The starting design was an antibody Fv set against a mostly helical surface of AriR, a two-component-system connector protein from Cronobacter.

Target sequence: MSPITSETAISVALPDAALADYFHRAGDKLAQEAALLGQIVQSMVSDGAALTHKTIIQQLLDELETTKDVAMGDVIRRTLGIVVDHTLDDR

Starting design: VH: QVQLVQSGAEVKKPGASVKVSCKAFGYISNSSVFHWVRQAPGQGLEWVGWIFGSSGITRYAQKFQGRVTMTRDTSISTAYMELSRLRSDDTAVYYCARSSILFPDGDTSWGQGTMVTVSS VL: DIQMTQSPSSVSASVGDRVTIACQASQYINDYLNWYQQRPGKAPQLLIYKASNLRSGVPSRFSGSGSGTDFTLTINSLQPEDFATYYCQQDLKLPVTFGGGTKLEIK

Structure prediction before any mutation:
């Protein structure tokens, strides 16, 4: 499993260079978080869903509510924190 | 340290609605989350829901789904909770609590509480 | 929903005593467990987050331990200001849920 594919998907699907750069600089330290976000982005694209920080946050929250895997829950929470920190006011 | 000041006590009749406000002084983070937690007299704490300060995304406890609406006004750093179709077992102190991340952490602060009394 | 069970529901103790409060989750919550103190007529205040991290400004006589489903709050030398109700709370999953509380009373 290559984190490069996940970082590329984030960069292409969500034009937020700062978020993509954050994951790139972190490298293996955030590999699971980058992979999760990449999978979410790919799933949303294939479903025809709008890709915004807000819709990604909604999906991450839905995943957190449904997961039975506590280790994956940790990854989801860290990913949520990163995305929320890169989210501007939605006014 | 963020200070939260809530609106004053309310007395309501069954079937009415109440809207409680929570004004933050010192609000500085896009990642702030405002929780609403209630406490019936002599009882424990019950989570009602939360709202992201920046995005307005909400999640509610299932028992309140359809009766609670949480909103915020970022221009005045204020979060709101409105509870409709009130009944006597909604009588409680309603607290807002703010954290600097998605869930309670070392930076969490609480408002003073708002007593809502529902009686005929 | 994850049920949080505290024991005991109340305890009487003297200043200087060591008190231990237990909290049990109905399912595995890793270390997503927080402890609150609530003095009569006041809002709850966070003491400990992520099972064992002491909030800044909380006295070192407070400590938290545990992971998984079983957690403990310990107060090692009770002071007069420690007589309050203590709540555990999980934040692994929504809805956020609290224990029933442990009332710590002066003997």

All structures and outcomes here were computed rather than measured, so every effect on binding is a prediction. Residues are numbered sequentially along each chain, not by an antibody scheme.

In CDR-H2, VH W50, F52 and R59 gathered around target L61, with VH R59 also forming salt bridges to target D62 and E65. In CDR-H3, VH L102 rested on target L80, and VH F103 on target L64 and R77. CDR-L1 covered target V70 and D74, while the backbone of CDR-L3 hydrogen-bonded to target R77. Each step made one replacement in the best design so far.

VH F103K left predicted binding on par with the starting design and was not kept. The phenylalanine had lain against target L64 and R77, whereas lysine found no stable partner. Its neighbours picked up contacts, VH I101 with target L80 and VH L102 with target G81, which may have offset the loss of the ring.

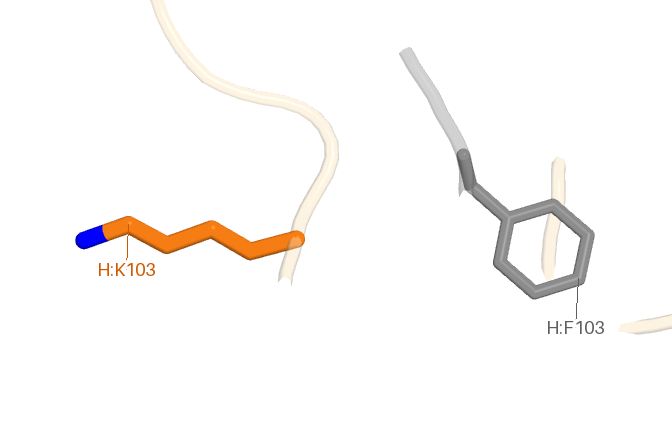
VH F103K, with the old side chain in gray and the new in orange; target residues, blue in the close-ups, are too distant to appear here. The close-ups each come from a single predicted structure, whose polar contacts are dashed; some don't hold up in repeat predictions, and the text doesn't count them.

According to the prediction, the VL Y28W variant bound about as well as the starting design, so tyrosine stayed. Both aromatic side chains leaned on target V70 from CDR-L1. A valine offers only a small nonpolar surface, and the larger ring probably had little more to cover.

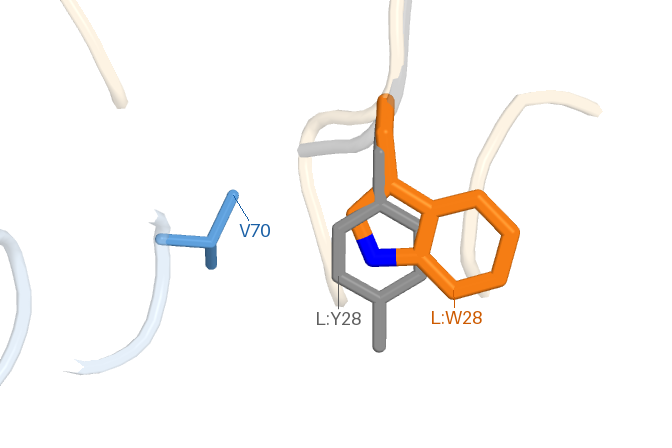
VL Y28W beside target V70.

The VH R59Y variant's modelled grip was looser than before, and it was set aside. Arginine had hydrogen-bonded to target Q58, lain along L61 and E65, and paired with the acidic D62 and E65. The variant could not be placed reliably on the target, so its contacts are unknown, but losing a positive charge opposite two carboxylates is a plausible cause.

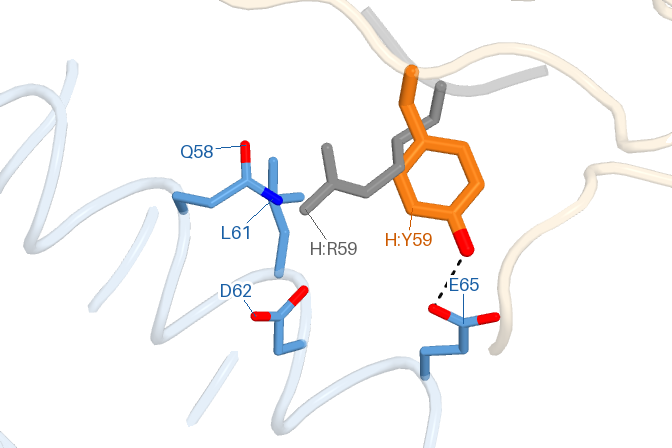
VH R59Y with target Q58, L61, D62 and E65.

Introducing VL Y32D weakened predicted binding, and the starting design stood. This CDR-L1 tyrosine had hydrogen-bonded to target D74 and pressed against both D74 and R77. No trustworthy arrangement of the new complex emerged. On chemical grounds, aspartate would remove the ring's broad surface and bring a negative charge near the target's own aspartate.

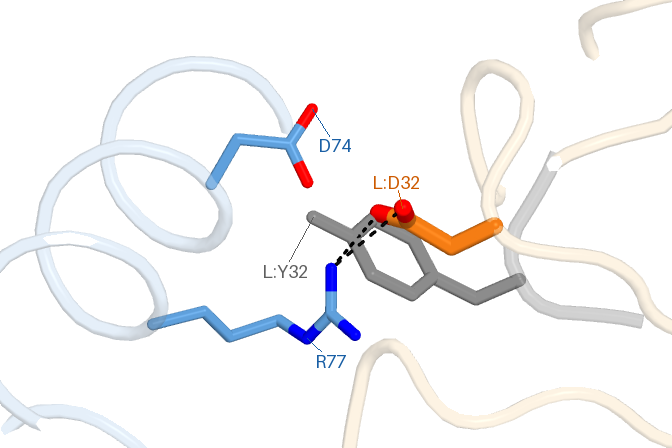
VL Y32D with target D74 and R77.

I'd call VH L102Y neutral for predicted binding, and it was not carried forward. Leucine's contact with target L80 gave way to a tyrosine lying over target G81 and hydrogen-bonding to D85. The exchange seems to have been about even, a reminder that a new hydrogen bond must also pay for the water it displaces.

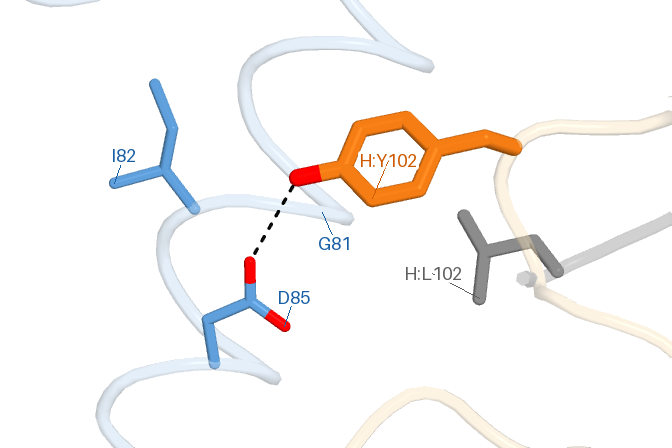
VH L102Y near target G81, I82 and D85.

VH L102M likely left complex formation unaffected, going by the model, so leucine remained. Methionine met target L80 just as leucine had. The two are nonpolar and similar in volume, and methionine's extra flexibility apparently offered no advantage.

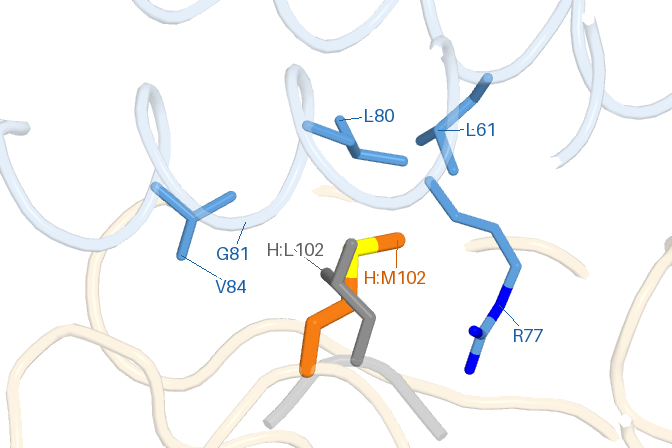
VH L102M among target L61, R77, L80, G81 and V84.

In predicted binding, VL N30S was superior to the starting design, and it became the best design so far. Asparagine had sat against target V70 and hydrogen-bonded to D74, while serine only grazed V70. Those local losses do not explain a gain. Elsewhere, however, VH R72 formed a salt bridge with target D89 and VH T74 settled against the same residue, so a smaller side chain in CDR-L1 may have let the whole Fv seat differently.

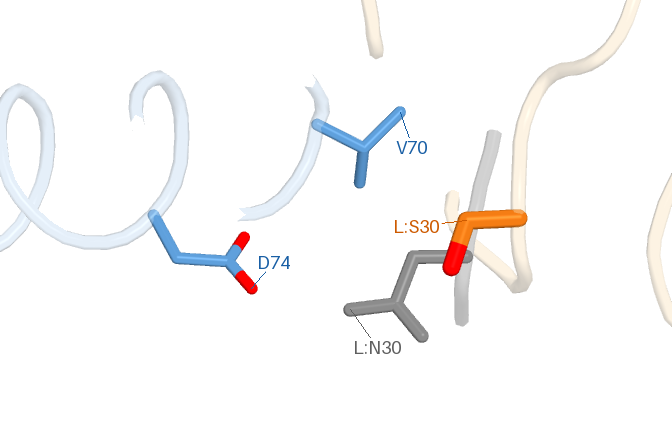
VL N30S with target V70 and D74.

The VH F52V variant was predicted to bind worse than the best design so far and was dropped. Phenylalanine had spanned target L61 and V84, but valine held on to neither, and VH F103 also lost its contact with target L64. Valine is short and branches right next to the backbone, so it probably could not reach this nonpolar patch.

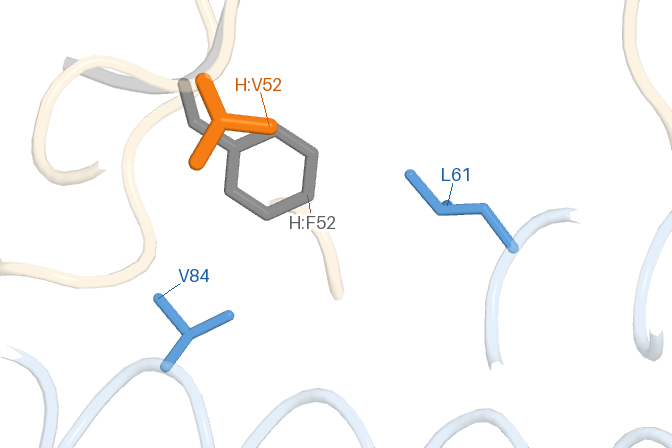
VH F52V with target L61 and V84.

With VH L102V, the computed grip was tighter than before, and the replacement was kept alongside VL N30S. Where leucine had touched target L80, valine lay against target R77 and hydrogen-bonded to it through the backbone. The compact side chain may have let CDR-H3 approach that arginine in a way leucine, methionine and tyrosine had not. Other contacts shifted too: VH N30 gained target V84, VH I57 gained target L61 and VH R59 gained packing against target E65, while the losses included VH F52's contact with target L61 and the salt bridge from VH R72 to target D89.

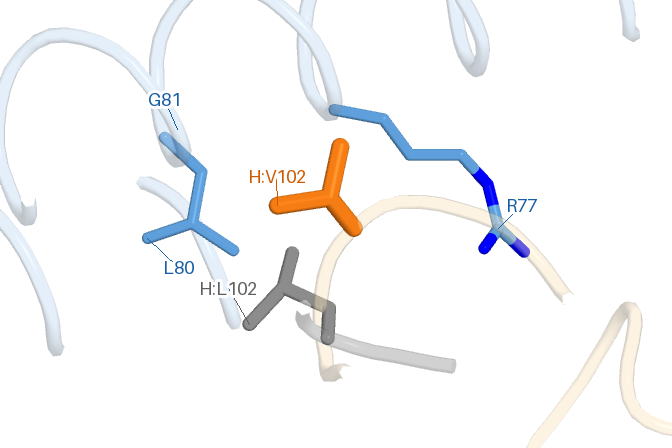
VH L102V near target R77, L80 and G81.

Introducing VL S30Y gave much looser predicted binding, so serine stayed. Tyrosine kept the contact with target V70 and added both packing and a hydrogen bond to the backbone of target A71. Across the interface, though, VH R59 lost its hydrogen bond to target Q58, VH I101 left target L80, and VH V102 no longer lay against target R77. Despite some gains elsewhere, the bulky ring seems to have secured its own contacts at the expense of VH.

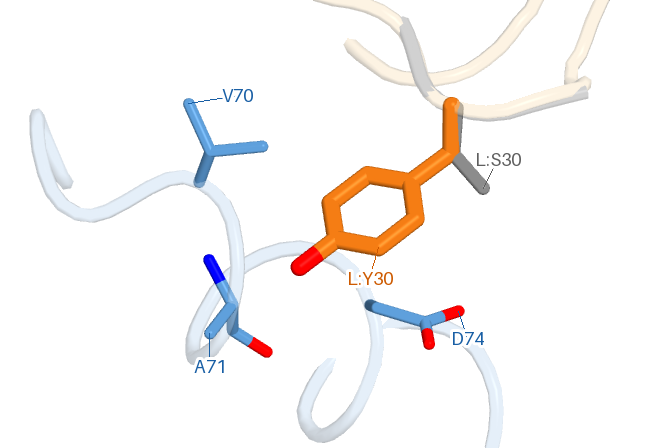
VL S30Y with target V70, A71 and D74.

I'd call VL Y32Q a heavy loss for predicted binding, and it was discarded. Tyrosine's hydrogen bond to target D74 and its packing against R77 both vanished, and glutamine made no lasting contact in their place. Hydrogen bonds from VH R59 to target Q58 and from VL K93 to the backbone of target L64 went too. Since neutral glutamine also fared poorly, the earlier trouble with aspartate probably went beyond charge to the loss of tyrosine's shape and reach.

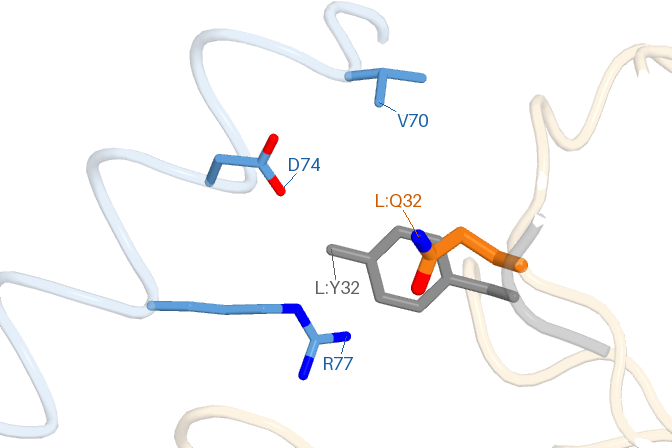
VL Y32Q with target V70, D74 and R77.

VH G53P was expected to leave complex formation essentially unchanged and was not adopted. Neither glycine nor proline engaged the target steadily from this CDR-H2 position, although a salt bridge between VH R72 and target D90 disappeared. Proline sharply restricts the backbone, and the loop appeared to tolerate that without benefiting.

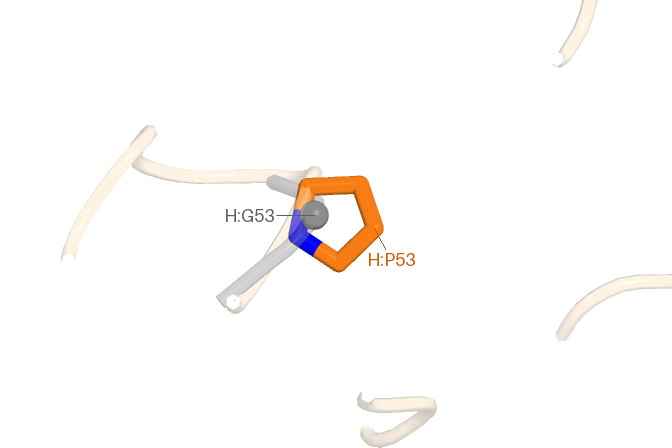
VH G53P, with no target residue near enough to be drawn.

For predicted binding, VH S31G was inferior to the best design so far, and serine was retained. In CDR-H1, serine had only brushed target V84, and glycine similarly brushed V84 and D85. The larger changes lay elsewhere: VH N30 lost its packing against target V84, and VH I57 and I101 came off target L61, although VH F52 regained it. Glycine's flexibility may have unsettled a loop that helped position other residues.

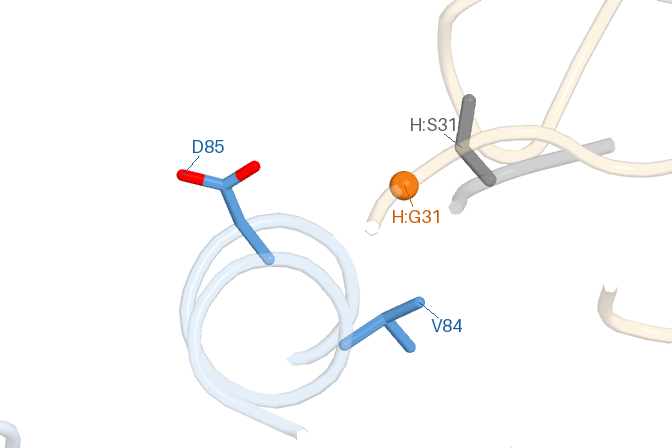
VH S31G beside target V84 and D85.

According to the prediction, the VL L92Q variant bound far worse than the best design so far, so it went no further. This CDR-L3 leucine had covered target V70 while its backbone hydrogen-bonded to target R77. Glutamine merely skimmed target L64 and R77, and VH contacts with target Q58, L61 and V84 were lost, though VH S31 gained a hydrogen bond to target D85. The nonpolar side chain may have anchored the backbone where it could meet the arginine.

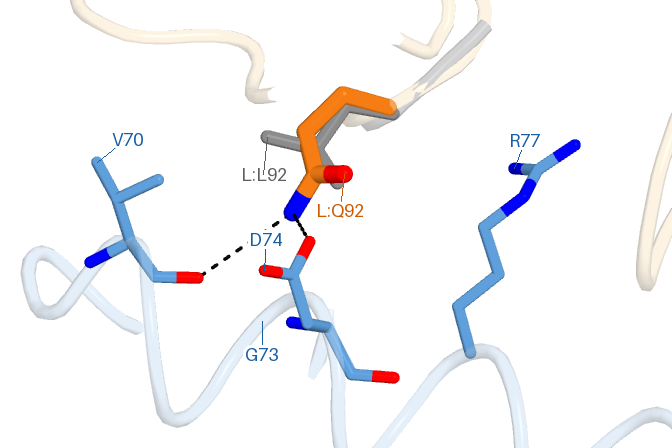
VL L92Q among target V70, G73, D74 and R77.

The VH F52L variant's predicted grip was tighter than before, and the replacement joined VL N30S and VH L102V. Phenylalanine had by then been resting on target I57 and V84, and leucine touched the same pair only lightly. The contacts do not account for the improvement. One possibility is that leucine kept enough of the nonpolar reach that valine lacked while being easier to accommodate than a rigid ring.

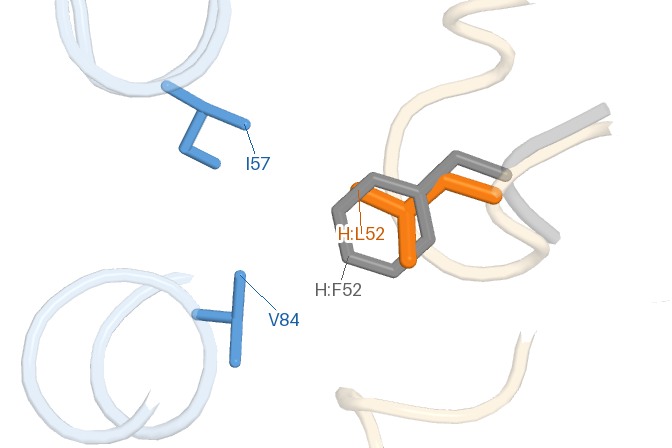
VH F52L with target I57 and V84.

When VH S54T was introduced, computed binding held steady, and serine stayed. Serine had made no consistent contact from this part of CDR-H2, and threonine just reached target V84 and D89. Such glancing contact from an added methyl group was presumably too slight to matter.

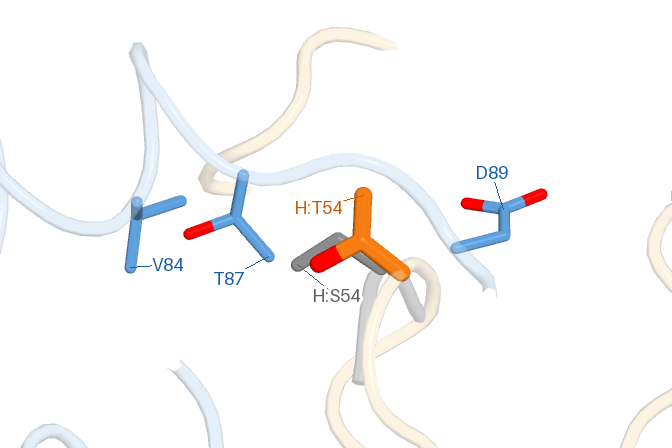
VH S54T near target V84, T87 and D89.

I'd call VL K93R a draw for predicted binding, which left lysine in place. From CDR-L3, lysine had hydrogen-bonded to the backbone of target L64, E65 and T67, whereas arginine bonded only to T67. These residues lie where a target helix ends, and exposed carbonyl oxygens there could plausibly suit either positively charged side chain.

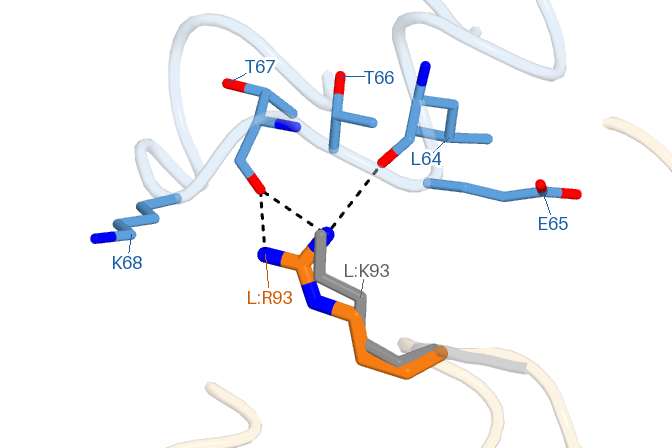
VL K93R with target L64, E65, T66, T67 and K68.

VH W50Q strongly disfavored complex formation in the model and was rejected. Tryptophan had pressed against target L61, while glutamine found nothing to hold. VH I101 also left target L61, and the hydrogen bonds from VH N30 to target V84 and from VH V102 to target R77 disappeared. New contacts between VH T74 and target D89 did not compensate, suggesting that the large ring had supported the fit well beyond its own contact.

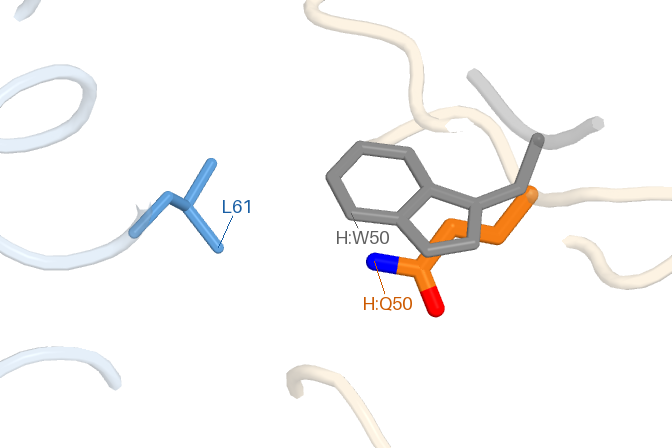
VH W50Q with target L61.

The best design overall carried VH F52L/L102V and VL N30S. It was predicted to bind far better than the starting design, and its interface was modelled with confidence.

Final design: VH: QVQLVQSGAEVKKPGASVKVSCKAFGYISNSSVFHWVRQAPGQGLEWVGWILGSSGITRYAQKFQGRVTMTRDTSISTAYMELSRLRSDDTAVYYCARSSIVFPDGDTSWGQGTMVTVSS VL: DIQMTQSPSSVSASVGDRVTIACQASQYISDYLNWYQQRPGKAPQLLIYKASNLRSGVPSRFSGSGSGTDFTLTINSLQPEDFATYYCQQDLKLPVTFGGGTKLEIK

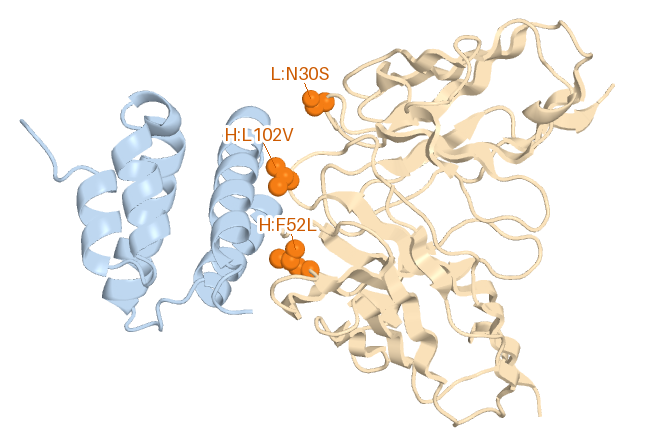
The whole final complex, with the target in pale blue, the binder in pale orange, and the side chains at VH F52L/L102V and VL N30S as orange spheres.

Taken together, the predictions favor a binder that holds two neighbouring regions of AriR. Around target L61, they favor a large aromatic at VH 50, accompanied by nonpolar VH I57 and I101, and an arginine at VH 59 facing target D62 and E65. Around target V70, D74 and R77, they favor tyrosine at VL 32 and leucine at VL 92, with the backbones of VL 92 and VH 102 hydrogen-bonding to the target arginine.

Elsewhere, modest size suited the modelled fit: serine at VL 30, valine at VH 102 and leucine at VH 52. The replacements tried at VH 53, 54 and 103 and at VL 28 and 93 were tolerated without gain. The predictions argue against bulk at VL 30, shrinking VH 52 as far as valine, glycine at VH 31 and giving up the arginine at VH 59. They also weigh heavily against trading the aromatic or nonpolar side chains at VH 50, VL 32 and VL 92 for a flexible polar one such as glutamine.